# Fitting a minibinder to the loops of a Pristionchus NTR domain

A site built mostly from loops poses a mixed chemical problem. Nonpolar side chains lie beside charged ones and beside exposed backbone groups, so a binder has to cover the greasy surface while compensating any polar group it takes away from water. The target here, an NTR domain-containing protein from Pristionchus, presents such a site to a helical minibinder of 73 residues.

The target sequence, which may be one domain of the protein: MKIVVKPPKETFCDADWVSHIRLLTKEVGELVPGSPQGIENIRYEVEHVEVFKKPTDVDALSTEIFGSSLGDLRLEEGKEYLLCGRVKDGKLSCAACGQVKPEEVYLLVAEWNEIPASFIEEMKNFE

The starting binder: GKSIEERFREKFKDVPNLKETDEMDLLLLIDYFSKGKMSEEKLKKNFEKVFKRIGLPKALKEFIDFAIEIADQ

This is the structural model for those sequences.
């Protein structure tokens, strides 16, 4: 496999934000101009159920998260996930290969109901 | 011979709506299963999640059969 899976603590430390989210809406935007692959922007509107990490210079995380069709996580409206990412140009971003999750969750992103309580407790101590 | 990734892509090249991240999910599952790190029951459940998510439930059996074939080799 070409995918390199980092230990969860390393992923958490590299992320700018980490949150338990509920996906409210998923909107696929227009094609990125000049993209030879036809890459589209994806805008997620979320509820932050519990924030585990945020940038130190904000009081709250934005309810908008941005991804692209190149790394489409296939998030489904109405479902809850543990999600993480970076801040790019003042916006929250997420990508397929940088998601914090327990090792026993085999898919690229973890649905919240798949996460053991022991992992949640461990993750709160990663900082 | 051909790698598991090459065999996967050749066999499933015409499956609609199969994005690169879906392929990554499926190939990771196949790898874990072929190495004995995952039961057939868990493989099936995780494949079901992927195919329900992308709306291709009819393709599920072919992918499971492929994974079993790989593990037998």
């Amino acid at each position: 496999m070409k995918i390199v899976v980092k230990p969860p603590k390393e992923t958490f430390c590299d992320a700018d934000w980490v949150s338990h989210i509920r996906l409210l809406t998923k909107e696929v935007g227009e094609l990125v101009p000049g993209s030879p692959q036809g890459i589209e922007n994806i805008r997620y509107e979320v509820e932050h159920v519990e924030v585990f990490k945020k940038p130190t210079d904000v009081d709250a995380l934005s309810t908008e998260i941005f991804g692209s069709s190149l790394g489409d996580l296939r998030l489904e409206e109405g479902k809850e996930y543990l999600l993480c990412g970076r801040v790019k140009d003042g916006k929250l971003s997420c990508a397929a290969c940088g998601q914090v999750k327990p090792e026993e969750v085999y898919l690229l992103v973890a649905e919240w109901n798949e996460i053991p309580a022991s992992f949640i407790e461990e993750m709160k101590n990663f900082e | 011979g051909k790698s598991i990734e090459e065999r996967f892509r050749e066999k499933f090249k015409d499956v609609p709506n199969l994005k690169e991240t879906d392929e990554m999910d499926l190939l990771l599952l196949i790898d874990y299963f072929s190495k004995g790190k995952m039961s057939e029951e868990k493989l099936k459940k995780n494949f079901e999640k992927v195919f329900k998510r992308i709306g291709l439930p009819k393709a599920l059996k072919e992918f499971i059969d492929f994974a079993i074939e790989i593990a037998d080799q």

Every structure and every effect on binding described here is a computational judgment, drawn from how a structure prediction model rates the interface, and none is measured.

In the starting model, binder helix 2 lies across the target's N-terminal residues Met1 and Ile3, the loop from Gly71 to Arg74, and the hydrophobic stretch of Tyr106, Leu107 and Leu108. Binder helix 3 adds contacts with target Arg74, Leu107 and Glu114. Each trial makes a mutation in the current lead, initially the starting binder, and is judged against that lead.

## Around target Arg74 and Tyr106

Trial 1 makes Asp22Asn in binder helix 2, and the design ranks far worse. The aspartate forms a salt bridge with target Arg74, whereas the asparagine variant cannot be placed reliably on the target. Asparagine has nearly the same size and shape but no charge, so the likely cause is the loss of the carboxylate that pairs with the arginine.

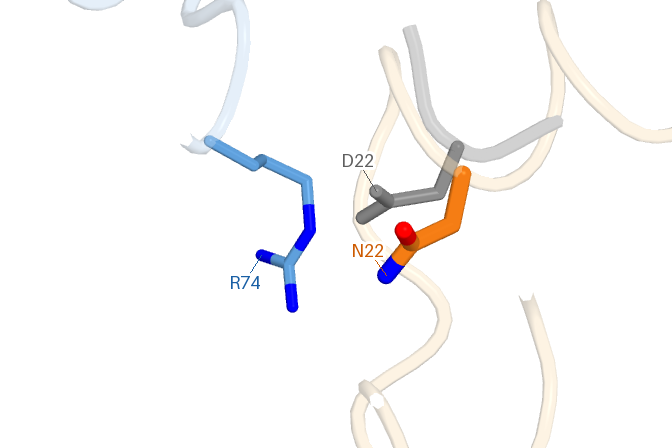
Binder mutation Asp22Asn beside target Arg74, with the old side chain in gray, the new one in orange and the target residue in blue. Each close-up shows one of several predicted models, with close polar atoms joined by dashes; the text goes by what most predictions agree on, which may be fewer bonds.

In trial 2, Lys37Met leaves predicted binding essentially unchanged. This binder residue sits in the loop after helix 2 and only grazes target Tyr106, as either lysine or methionine. Trading a charge for a nonpolar group seems to matter little at such a marginal contact, and the lysine stays.

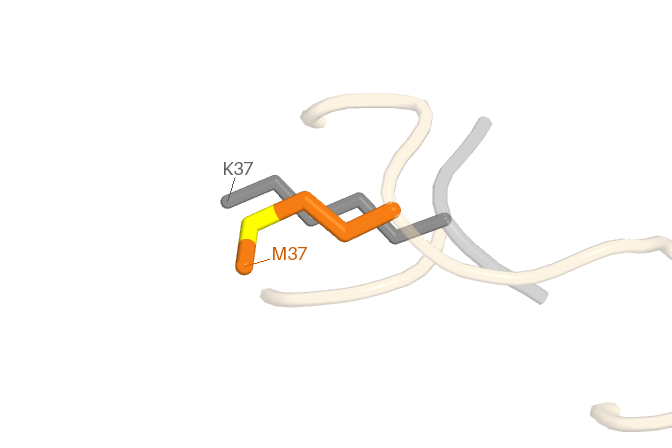
Binder mutation Lys37Met, with no target residue near enough to draw.

## Helix 2 against target Leu108

Trial 3 introduces Asp25Tyr, and predicted binding is greatly reduced. Binder Asp25 rests against target Leu107 and Leu108 and hydrogen bonds to the backbone of Leu108. With tyrosine, the model finds no convincing arrangement of the complex. Neighboring leucines might seem to invite an aromatic ring, but a short carboxylate is well suited to reaching a backbone amide, and the ring probably forfeits that bond while crowding the loop.

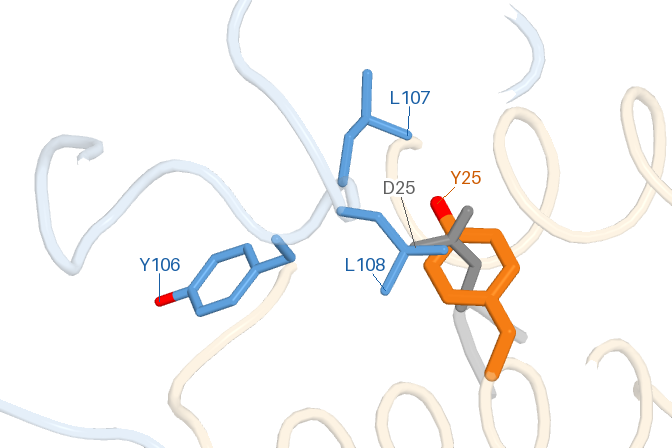
Binder mutation Asp25Tyr with target Tyr106, Leu107 and Leu108.

Met24Ile, in trial 4, ranks about level with the current lead and is not kept. The binder methionine lies against target Ile3 and Leu108, and isoleucine retains those partners while also reaching Met1. This nonpolar patch appears to accept a branched side chain as readily as a flexible one, with no evident benefit from the added contact.

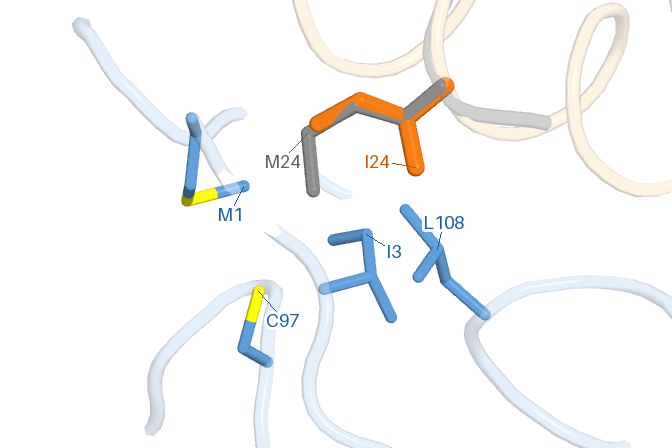
Binder mutation Met24Ile among target Met1, Ile3, Cys97 and Leu108.

With Thr21Tyr in trial 5, the binder ranks far worse. Its threonine fits against target Gly71, Asp72 and Leu108 and makes a hydrogen bond to the backbone of Asp72. The variant has no dependable bound position. Tyrosine also carries a hydroxyl, but at the far end of a rigid ring, presumably too distant to replace that bond in such close quarters.

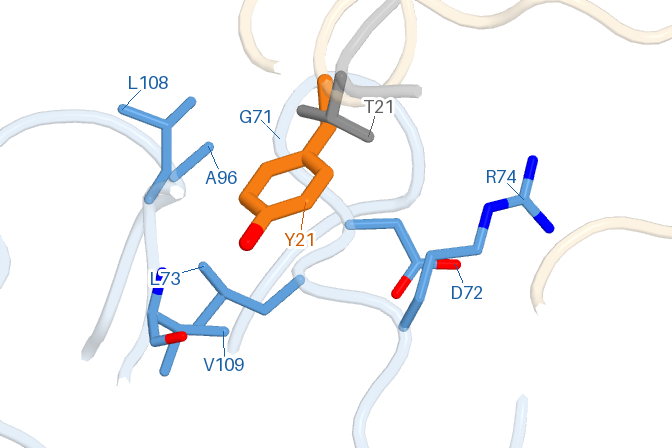
Binder mutation Thr21Tyr with target Gly71 through Arg74, Ala96, Leu108 and Val109.

## Helix 3 beside target Tyr106

Trial 6 tests Lys42Trp, which reduces predicted binding. Binder Lys42, in helix 3, only brushes target Tyr106, yet with tryptophan the placement of the binder becomes uncertain. So faint a contact does not explain the loss, although a bulky indole may be hard to accommodate here.

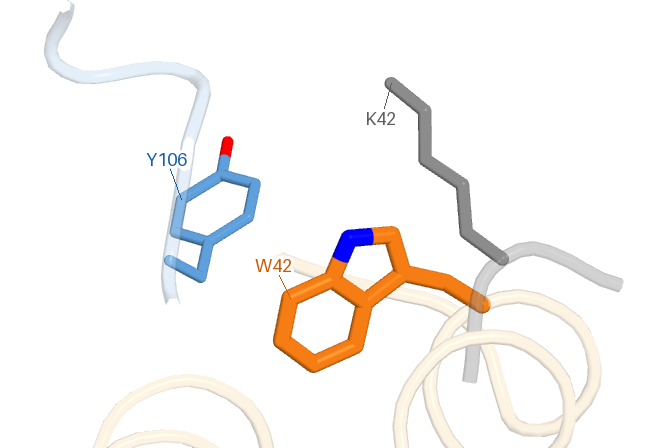
Binder mutation Lys42Trp next to target Tyr106.

## The N-terminal end of helix 2

In trial 7, Asp22Trp ranks far worse than the current lead. Tryptophan cannot form the salt bridge that binder Asp22 makes with target Arg74, and no trustworthy complex emerges. Since a small amide and a large aromatic both fare badly here, the missing negative charge is the simplest shared explanation.

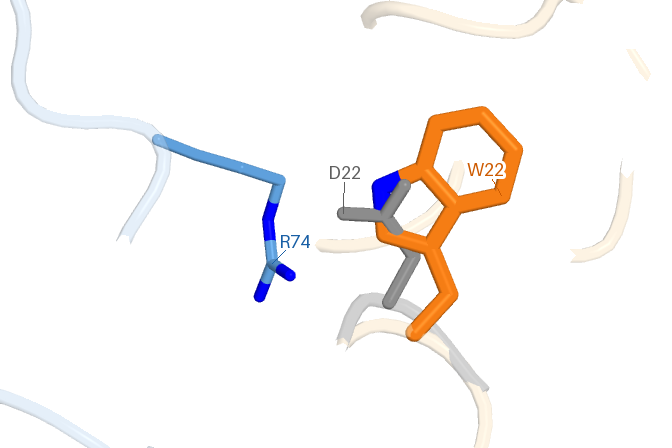
Binder mutation Asp22Trp facing target Arg74.

Trial 8 makes Thr21Asn, and predicted binding falls steeply. Where binder Thr21 hydrogen bonds to the backbone of target Asp72, the asparagine variant gives no reliable contacts to inspect. Asparagine is polar and only modestly larger, so the ability to hydrogen bond is apparently insufficient. Together with the tyrosine result, this suggests that the site depends on threonine's compact shape and the exact position of its hydroxyl.

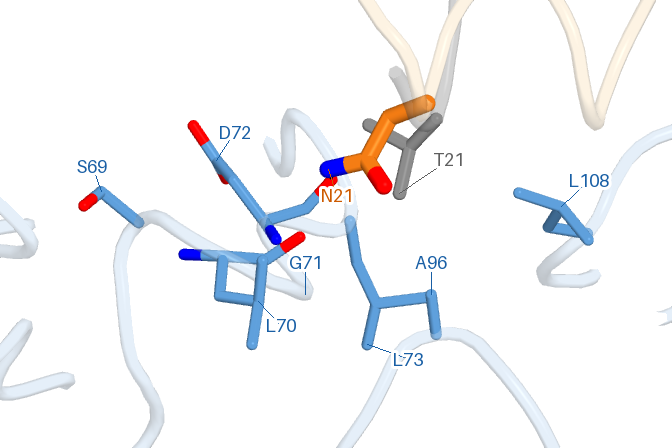
Binder mutation Thr21Asn with target Ser69 through Leu73, Ala96 and Leu108.

Met24Glu follows in trial 9 and ranks far worse. The binder methionine covers target Ile3 and Leu108, and with glutamate the model cannot settle on how the proteins meet. Burying a carboxylate against hydrocarbon removes its water without supplying a partner. That cost would explain why this position tolerates isoleucine but not glutamate.

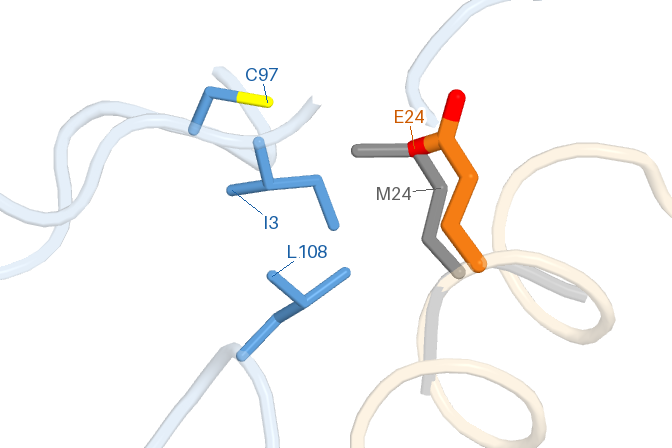
Binder mutation Met24Glu, superimposed on the earlier design's pose, with target Ile3, Cys97 and Leu108.

## Helix 3 and the loop before it

Trial 10 introduces Lys49Arg, and the design ranks worse. Binder Lys49 lies against target Leu107 and forms a salt bridge with Glu114. Arginine pairs with both Glu111 and Glu114 but leaves Leu107, while binder Tyr32 gains a hydrogen bond to the backbone of target Glu103. The added polar contacts bring no net reward, perhaps because exposed ones must compete with water. The starting binder remains the current lead.

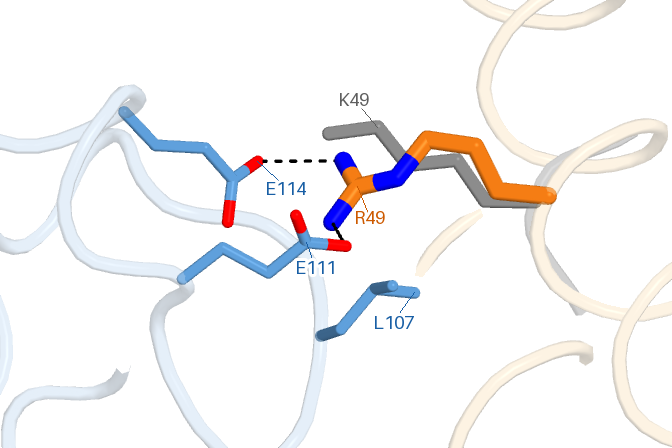
Binder mutation Lys49Arg with target Leu107, Glu111 and Glu114.

Trial 11 introduces Met38Ile, and the design ranks far better. Both side chains, in the binder loop between helices 2 and 3, sit against target Tyr106, so the contact changes lie elsewhere. Binder Thr21 trades target Gly71 for Arg74, and binder Met24 gains target Cys97. Binder Lys19 loses its salt bridge with target Asp72, but its positive charge is also no longer close to that of Arg74.

A less flexible, beta-branched side chain may seat more firmly on the tyrosine ring and adjust how the whole binder lies. That mechanism is an inference, and the contacts do not reveal which shift matters most. The Met38Ile design becomes the current lead.

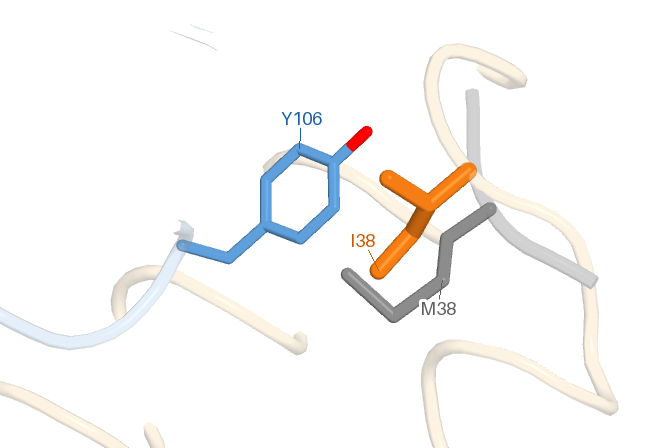
Binder mutation Met38Ile against target Tyr106.

Trial 12 repeats Lys49Arg on this new lead, and predicted binding is again reduced. This time the arginine keeps target Leu107 while pairing with Glu111 and Glu114, so losing the leucine cannot explain both results. Across the interface, binder Lys19 returns to target Asp72 and the like charge of Arg74, binder Thr21 moves from Arg74 back to Gly71, and binder Asp22 loses its close packing with Arg74. The larger side chain may partly undo the new seating, and Lys49 is retained.

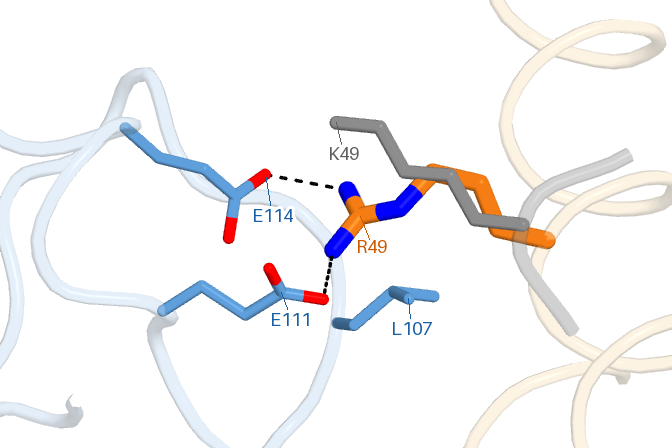
Binder mutation Lys49Arg in the Ile38 design, with target Leu107, Glu111 and Glu114.

## Helix 2 away from the contact face

In trial 13, Glu23Arg improves predicted binding. Neither side chain at this binder position makes a lasting contact with the target, and the only contact change is that binder Leu29 comes away from target Leu107. This does not explain the gain, though reversing a charge could affect longer-range electrostatics or the helix itself. The current lead now carries Arg23 along with Ile38.

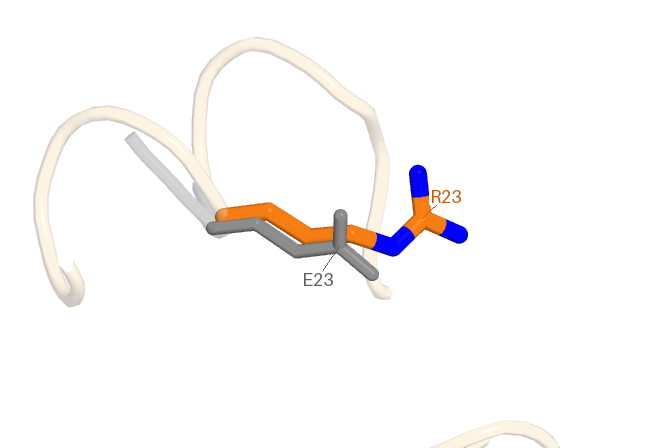
Binder mutation Glu23Arg, with no target residue within drawing distance.

Lys35Glu, in trial 14, makes no appreciable difference to the ranking and is not carried forward. Neither lysine nor glutamate engages the target steadily from this end of binder helix 2, although binder Leu29 regains target Leu107. That leucine contact therefore seems to have little bearing on the outcome.

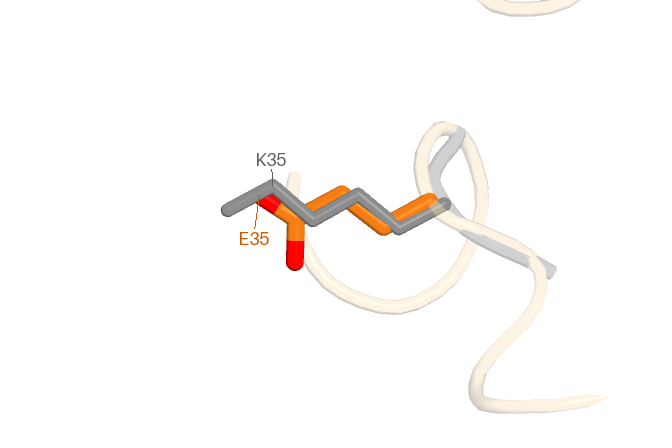
Binder mutation Lys35Glu, with no target residue close enough to appear.

## The patch around target Met1 and Ile3

Trial 15 makes Leu28Asn, which ranks worse. In the current lead, binder Leu28 has only glancing contact with target Met1, Tyr106 and Leu108. Asparagine meets Ile3 and hydrogen bonds to the backbone of Tyr106. Meanwhile binder Thr21 exchanges target Arg74 and Ala96 for Gly71, and binder Lys19 again pairs with Asp72 near the like charge of Arg74.

The new hydrogen bond may not repay the cost of putting an amide in nonpolar surroundings. The distant shifts also resemble those of trial 12, suggesting a return toward the earlier seating. Leucine stays.

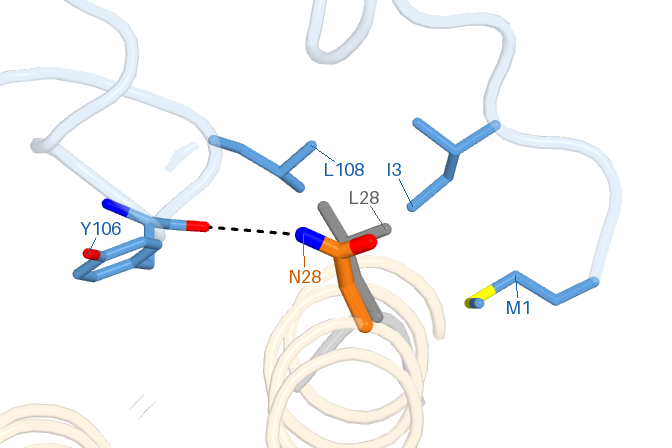
Binder mutation Leu28Asn with target Met1, Ile3, Tyr106 and Leu108.

Trial 16 applies Met24Ile to the current lead, and predicted binding is about the same. Isoleucine keeps target Ile3 and Leu108 while exchanging Cys97 for Met1. As in trial 4, either hydrophobic side chain appears to cover the patch adequately, and the binder keeps its methionine.

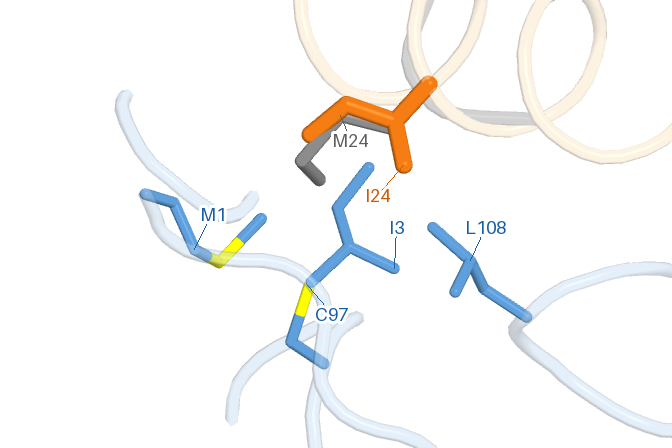
Binder mutation Met24Ile in the design with Arg23 and Ile38, beside target Met1, Ile3, Cys97 and Leu108.

## Helix 4 at the periphery

With Glu69Ser in trial 17, the ranking is effectively unchanged. This position in binder helix 4 has no persistent target partner before or after the mutation. Binder Glu5 picks up a hydrogen bond to the backbone of target Met1, but without apparent benefit, and the serine is not adopted.

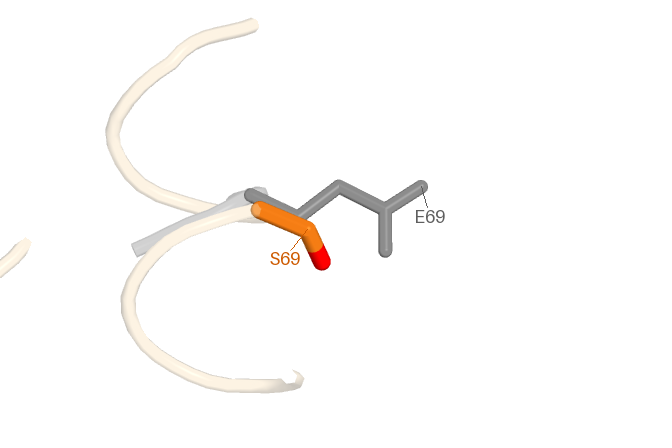
Binder mutation Glu69Ser, with no target residue near enough to show.

## The interface as a whole

The best design overall carries Met38Ile and Glu23Arg. It ranks far better than the starting binder, and its interface is predicted with confidence.

Its sequence: GKSIEERFREKFKDVPNLKETDRMDLLLLIDYFSKGKISEEKLKKNFEKVFKRIGLPKALKEFIDFAIEIADQ

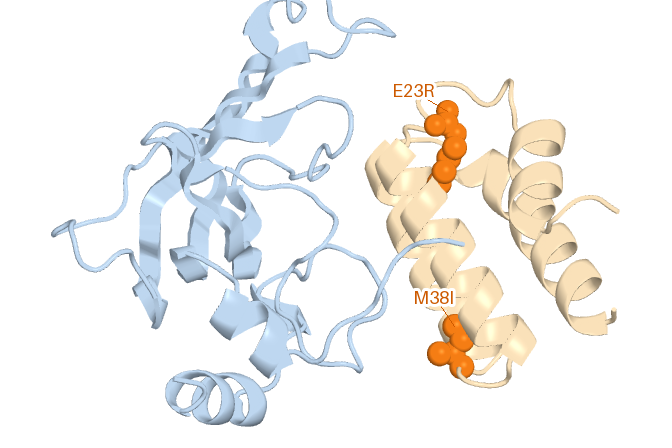
The whole final complex, with the target in pale blue, the binder in pale orange and the changed side chains, Arg23 and Ile38, as orange spheres.

The predictions favor a binder whose helix 2 meets the target loops with short, precisely placed polar side chains. Binder Thr21 bonds to the backbone of target Asp72, binder Asp22 pairs with target Arg74, and binder Asp25 bonds to the backbone of target Leu108. Every replacement tried at these positions greatly reduces predicted binding. Next to them, the models prefer nonpolar side chains: methionine or isoleucine at binder position 24, over target Ile3 and Leu108, and leucine rather than asparagine at 28.

Around target Tyr106, the predictions strongly favor isoleucine over methionine at binder position 38, and they prefer lysine to tryptophan at 42. Lysine is also preferred to arginine at binder position 49, where it spans target Leu107 and Glu114. Arginine ranks above glutamate at binder position 23 despite having no steady partner, while the changes tried at 35, 37 and 69 are neutral.

What the predictions disfavor is aromatic bulk at binder positions 21, 22, 25 and 42, even a modest change to asparagine at 21 or 22, and a carboxylate or amide at 24 or 28, respectively. An extra salt bridge or hydrogen bond is not enough to improve predicted binding here. The better-ranked designs preserve the compact polar anchors of helix 2 and meet the target's nonpolar side chains with nonpolar ones of their own.